# Side-chain substitutions in a minibinder against Legionella LFA_3775

Target, the Legionella UPF0102 protein LFA_3775: MITQQTGRVAEKKALAYLQEQGLKLVTCNYSCRLGEIDLIMRDREYLVFIEVRSRTNANYGGGLASITYSKKQKIIKATSHYLLKNRVQDKFPLRFDVISLDGASSSIVWLKDAFGMDY

Starting binder: SGIFLKIGGKLWDFPSPKASRKFLKKELRELKKRPDAAENVERMLETVEKRGSKEDLKELKKIIKEVL

In silico complex, binder last:
């Protein structure tokens, strides 16, 4: 499956990049009925929830540059589910990051603290 | 579910003000040291008023009074 395979490749590249930046993997591909989280990692004191996106030249400024309100809601709901299930509410400050991968240039854009409380 | 709340520039999730009193007192004591403490407290109250229950707001106000 080209789309699924591209997504898994992007997630592996993002993970490797972030690990090189010093982040530690907690889990990948966390899923619940309310949503999904591509990567959950630790960055010093923070518990970081990471959305990985791929884009092509044809999608400059298109639907991959920003995260929709609906997608943010799904990520936040999955985050809440993760925190409750693992009993780590009020244990770490939280951060939502976005990794954007440009397949044409192989560049990585890491948006730290890309969204938060405005849902 | 819990309440996402920004305290002193850090985003937290916690079950409720009542269930998380000890945590909130600790964070408010640190917040008190900041020059933007009053603005941060105002935003915290607004967030809980919008997203929490009336009991949540009452408990948060009580905790704030105990620390500040």
């Amino acid at each position: 499956m080209i789309t699924q395979q591209t997504g898994r490749v992007a997630e592996k590249k993002a993970l490797a990049y972030l690990q090189e930046q010093g982040l530690k993997l907690v889990t990948c591909n966390y899923s619940c009925r309310l949503g999904e989280i591509d990567l959950i990692m630790r960055d010093r004191e923070y518990l970081v929830f990471i959305e990985v996106r791929s884009r092509t030249n044809a999608n400059y400024g298109g639907g991959l540059a920003s995260i929709t309100y609906s997608k943010k809601q799904k990520i936040i709901k999955a985050t809440s589910h993760y925190l409750l299930k693992n009993r780590v509410q009020d244990k770490f400050p939280l951060r939502f990051d976005v990794i954007s991968l440009d397949g044409a240039s192989s560049s990585i854009v890491w948006l730290k603290d890309a969204f938060g409380m405005d849902y | 579910s819990g309440i996402f709340l920004k305290i002193g520039g850090k985003l937290w999730d916690f079950p409720s003000p009542k269930a998380s009193r000890k945590f909130l007192k600790k964070e408010l004591r640190e917040l008190k040291k900041r020059p933007d403490a009053a603005e941060n407290v105002e935003r915290m109250l607004e967030t809980v008023e919008k997203r929490g229950s009336k009991e949540d707001l009452k408990e948060l106000k009580k905790i704030i009074k105990e620390v500040l």

The target site comprised a helical face (I76, T79, S80, L83, L84), strand residues Y46, L94 and F96, and loops carrying E45, Q89 to P93 and M117 to Y119. The binder's second strand paired with it through backbone hydrogen bonds from L11 to L94 and from D13 to D90. Binder F4 lay against the helical face, K10 formed a salt bridge with target E45, and R51 reached M117 and Y119. All substitutions are in the 68-residue binder, and higher residue numbers belong to the target. Every structure and binding outcome here was computed, and none was measured.

## D13L, P15A and R21E

Once D13L, P15A and R21E were in the sequence, predicted affinity was much higher, and this candidate became the current lead. L13 lost the aspartate's hydrogen bond to Q89 but kept the backbone pairing and added L84 to its packing partners. A nonpolar side chain plausibly suited target L83 and L84 better than a charge. A15 only grazed Q89, and position 21 made no lasting contact.

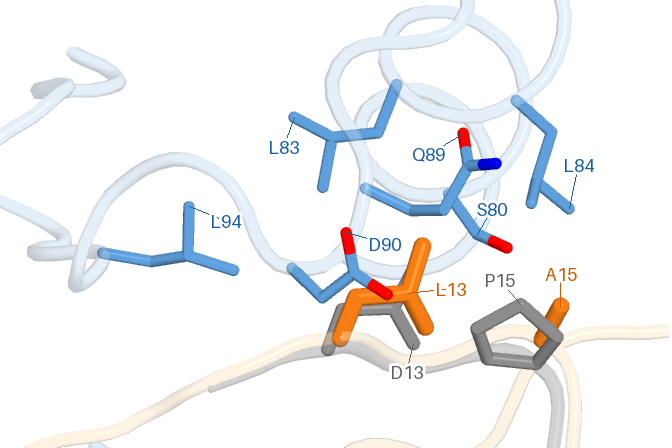
D13L and P15A near target L83, L84 and Q89, with old side chains gray, new ones orange and target residues blue. Only one of the repeated predictions is pictured each time, with dashes for its possible hydrogen bonds; the text follows the consensus of the predictions, so the two can differ.

## F4T, L11M and R51Y

Consider F4T, L11M and R51Y, which greatly worsened predicted binding. No reliable complex emerged. F4 had covered I76, T79, S80, L94 and M117, a span that small, polar threonine probably could not fill.

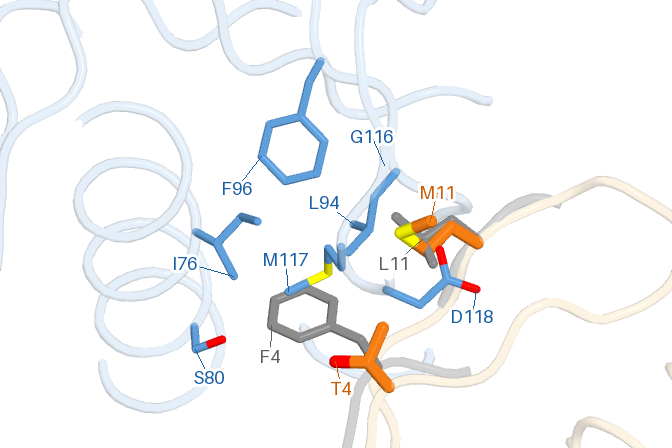
L11M and F4T near target I76, L94, F96 and M117.

## F4V, K10R and L13E

Predicted binding after F4V, K10R and L13E deteriorated sharply, leaving the binder's placement uncertain. Valine shortened the side chain at position 4, while glutamate returned a charge to the position facing L83 and L84. Either could have been costly.

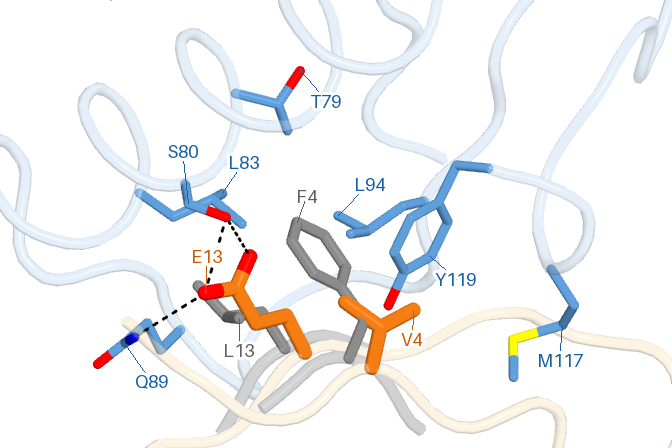
L13E and F4V near target T79, L83, Q89 and L94.

## F4A, L11V and F14E

With F4A, L11V and F14E in place, expected affinity was far lower, and no dependable arrangement was found. F4 and L11 had both packed against L94 and M117, so shrinking them together presumably hollowed out that patch.

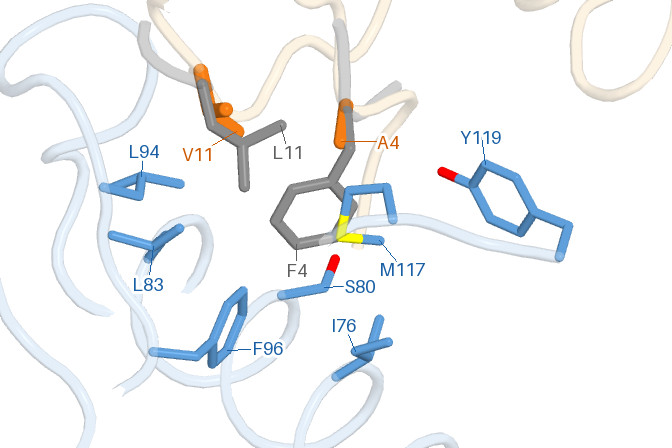
L11V and F4A laid onto the current lead's pose, near target I76, L94 and F96.

## L11F, W12D and R51M

The combination L11F, W12D and R51M greatly weakened modelled binding, without a credible complex. W12 had rested on D90, F92 and P93. Aspartate removed that broad ring and may have been repelled by D90.

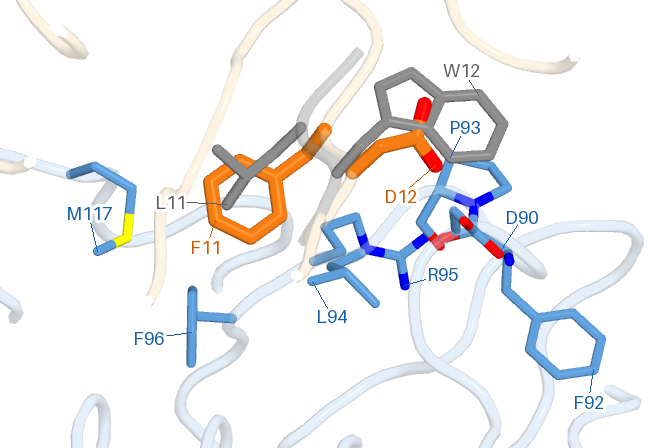
L11F and W12D laid onto the current lead's pose, near target D90, F92, P93 and F96.

## G2M, F14D and F23Y

Computed binding after G2M, F14D and F23Y fell steeply, and the pose was unresolved. G2 had only brushed L84, while F14 and F23 lay by D90. Charge repulsion from D14 or disturbed binder folding was possible, but these sparse contacts settled little.

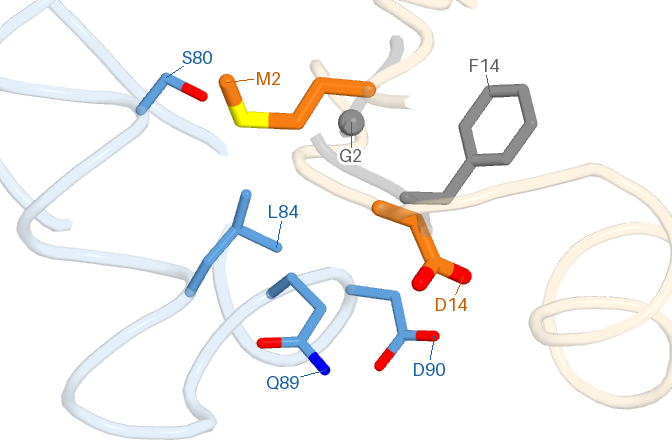
F14D and G2M laid onto the current lead's pose, near target L84 and D90.

## W12F, F14L and A15K

Once W12F, F14L and A15K were introduced, predicted affinity was higher, making this the current lead. F12 kept F92 and P93 and exchanged D90 for K91, suggesting that a single ring sufficed. K15 added a backbone hydrogen bond to D90, L14 remained peripheral, and binder L11 lost its packing against L94. No one substitution could be credited.

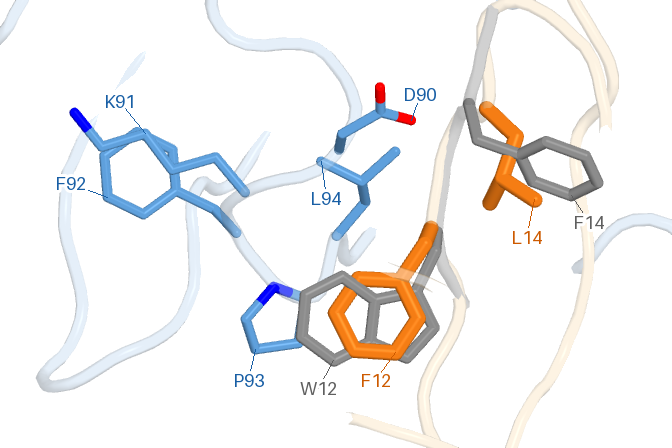
W12F and F14L near target D90, K91, F92 and P93.

## K10R, L11F and F12L

Consider K10R, L11F and F12L, which markedly worsened predicted binding and gave no trustworthy pose. They altered three consecutive residues of the pairing strand. Leucine may have covered F92 and P93 less well than a flat ring.

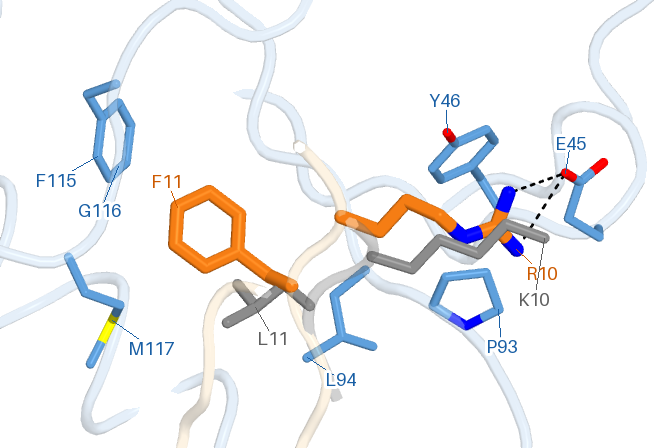
L11F and K10R near target E45, P93, L94 and M117.

## L13F, L14I and F23Y

Predicted binding after L13F, L14I and F23Y deteriorated. F13 kept the leucine's partners (S80, L83, L84 and Q89), I14 still skimmed D90, and Y23 added K91. Binder L11 also regained L94 packing, so the contacts did not explain the decline.

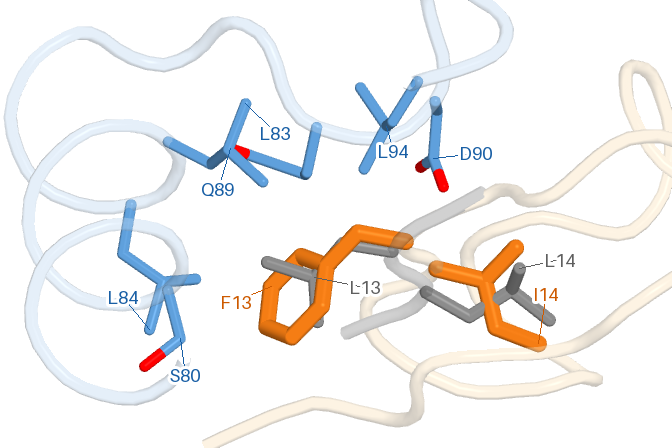
L13F and L14I near target S80, L83, L84 and Q89.

## F4L, L11F and R51G

With F4L, L11F and R51G, expected affinity was far lower. L4 kept only I76 of the ring's partners and reached Y119 instead. G51 lost the hydrogen bond to M117, and binder K10 lost its salt bridge. F11 spread onto L94, F96, F115 and Y119, apparently without compensating.

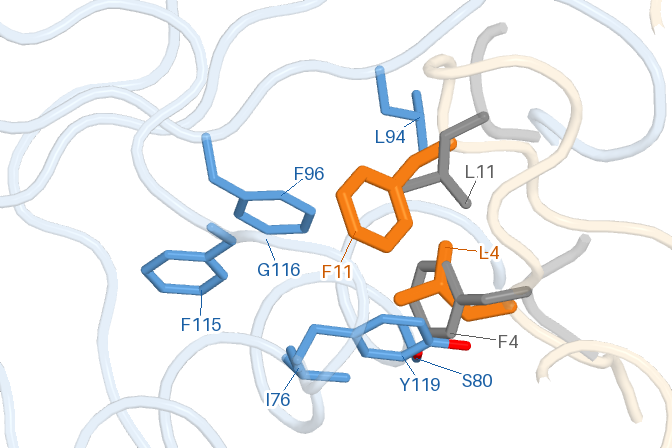
L11F and F4L near target I76, L94, F96 and Y119.

## K10R, L11Y and F12A

Together, K10R, L11Y and F12A greatly weakened modelled binding. R10 preserved the salt bridge with target E45, and Y11 gained a hydrogen bond to the M117 backbone. A12, however, lost K91 and P93 and scarcely reached F92, making the missing ring the likeliest cause.

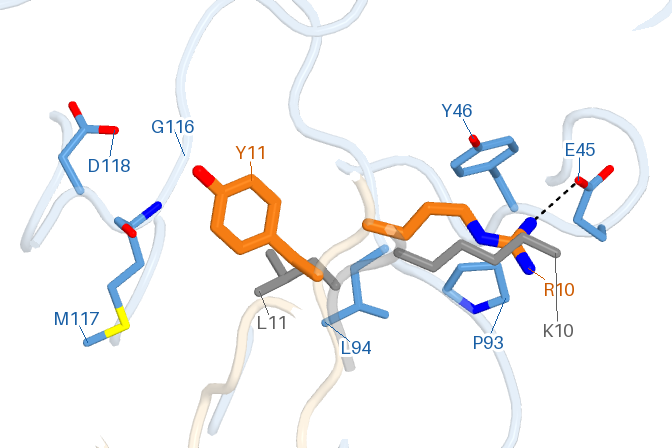
L11Y and K10R near target E45, Y46, G116 and M117.

## F12Y, L13F and L14I

Predicted binding after F12Y, L13F and L14I improved, and this candidate became the current lead. Y12 retained F92 and P93, F13 kept the leucine's partners, and binder K15 lost its hydrogen bond. L13F and L14I had fared worse alongside F23Y, so the difference lay in gaining Y12, retaining F23, or both. The contacts did not reveal which.

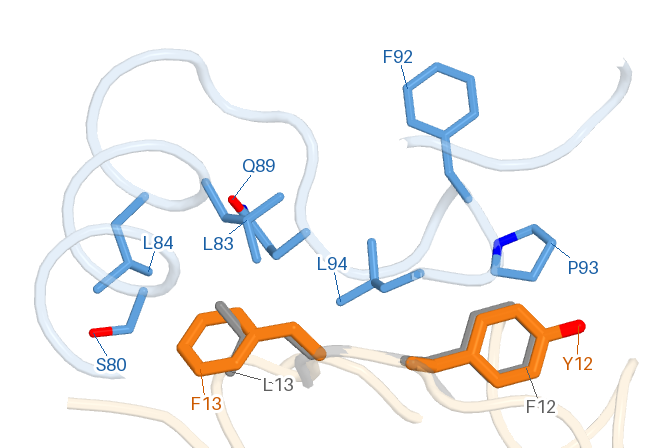
L13F and F12Y near target L83, L84, F92 and P93.

## F4I, F13R and A19M

Once F4I, F13R and A19M were present, computed affinity was much lower, with no reliable placement. Both rings against S80 and L83 were gone, and arginine probably suited that largely nonpolar face poorly. A19 had only grazed D90.

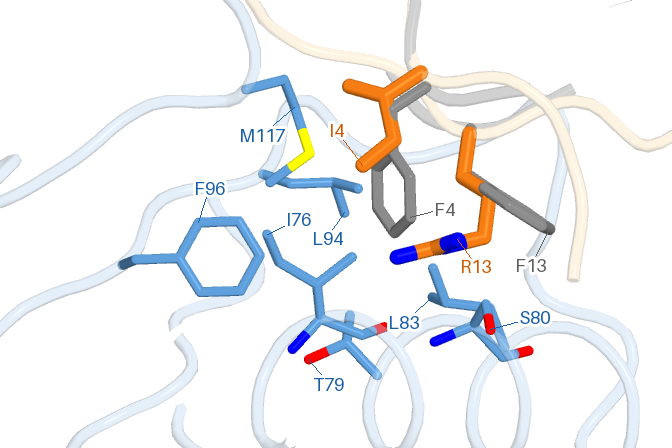
F4I and F13R laid onto the current lead's pose, near target I76, S80 and L83.

## F4L, L11N and I14Y

Consider F4L, L11N and I14Y, which severely worsened predicted binding and left the complex uncertain. Besides the loss of the F4 ring, polar asparagine replaced a leucine that had packed against F96 and M117, probably a poor match.

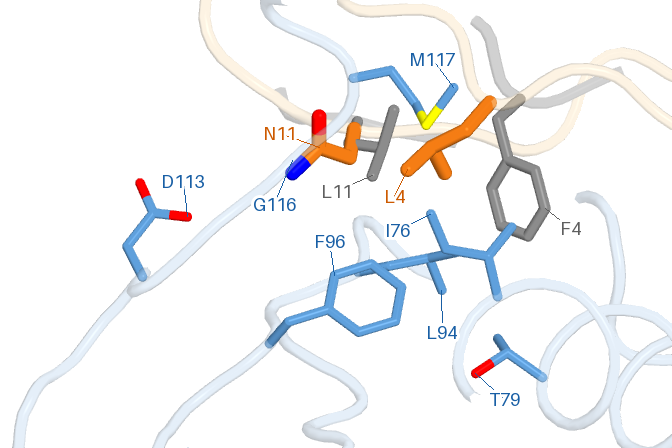
F4L and L11N near target I76, L94, F96 and M117.

## Y12A, K15R and R51L

Modelled binding after Y12A, K15R and R51L deteriorated greatly. Alanine again lost P93 and hardly met F92, consistent with a need for an aromatic ring. R15 packed against Q89, and L51 traded the M117 hydrogen bond for contact with Y119.

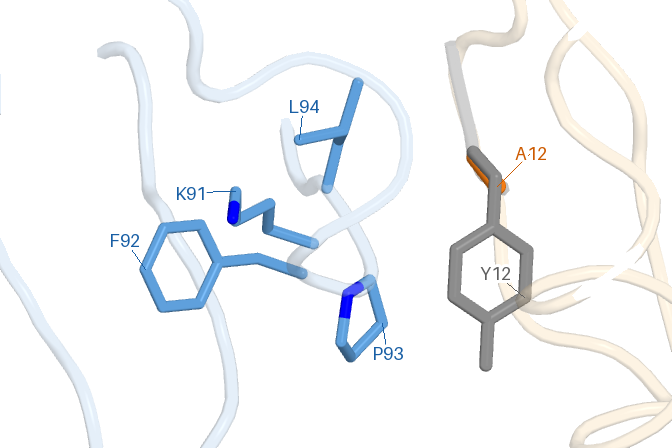
Y12A near target K91, F92, P93 and L94.

## L11A, Y12F and F23A

With L11A, Y12F and F23A, predicted affinity was far lower. F12 and A23 kept their predecessors' partners, whereas A11 held its backbone bond but lost F96 and M117. Binder R51 also lost its hydrogen bond. Strand pairing seemed insufficient without side-chain packing.

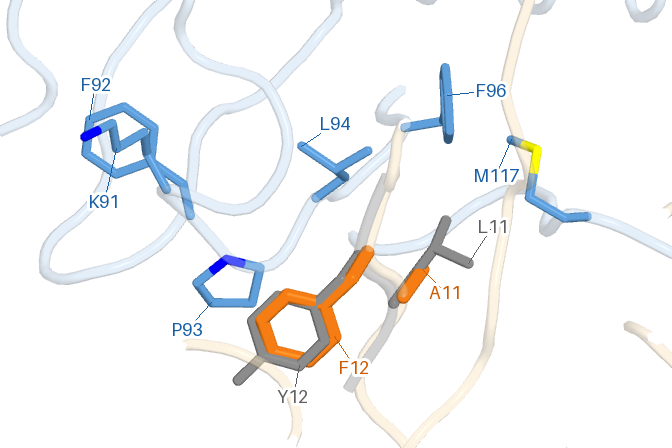
L11A and Y12F near target F92, P93, F96 and M117.

## F23L, E46K and R51H

The substitutions F23L, E46K and R51H left predicted binding about the same, and the current lead stayed. L23 still met D90, binder position 46 had no lasting contact, and H51 exchanged the M117 hydrogen bond for packing against Y119. That bond therefore appeared dispensable.

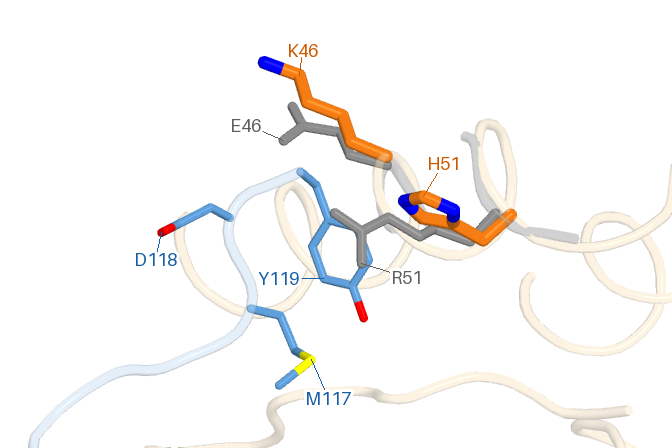
R51H and E46K near target M117, D118 and Y119.

## The final design and the target's preferences

The best design carried W12Y, D13F, F14I, P15K and R21E, and was predicted to bind far better than the start, with a confidently modelled interface.

Final binder: SGIFLKIGGKLYFIKSPKASEKFLKKELRELKKRPDAAENVERMLETVEKRGSKEDLKELKKIIKEVL

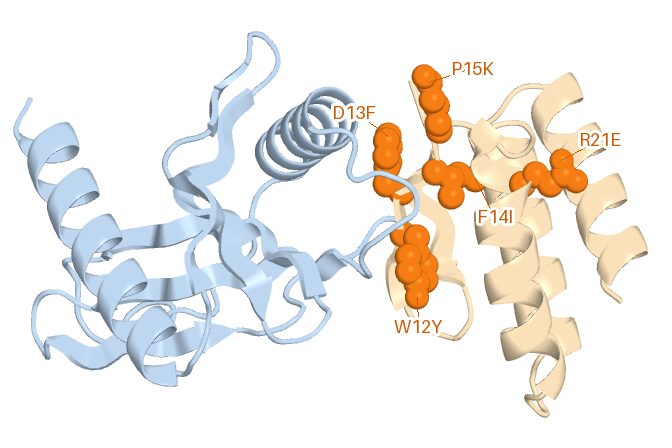
The final complex, with the target pale blue, the binder pale orange and side chains differing from the start as orange spheres.

The predictions favored a binder strand paired with target D90 and L94 and supported by nonpolar packing. They favored phenylalanine at binder position 4 across the helical face, leucine at 11 against F96 and M117, an aromatic ring at 12 over F92 and P93, and leucine or phenylalanine at 13 beside L83 and L84. Every lead retained the salt bridge from K10 to target E45, while positions 23 and 51 tolerated some change.

The predictions disfavored replacing F4 or L11, removing the ring at 12, and placing a charge at 13 or an acid at 14. Because substitutions always came in groups, these preferences remain inferences from recurring patterns.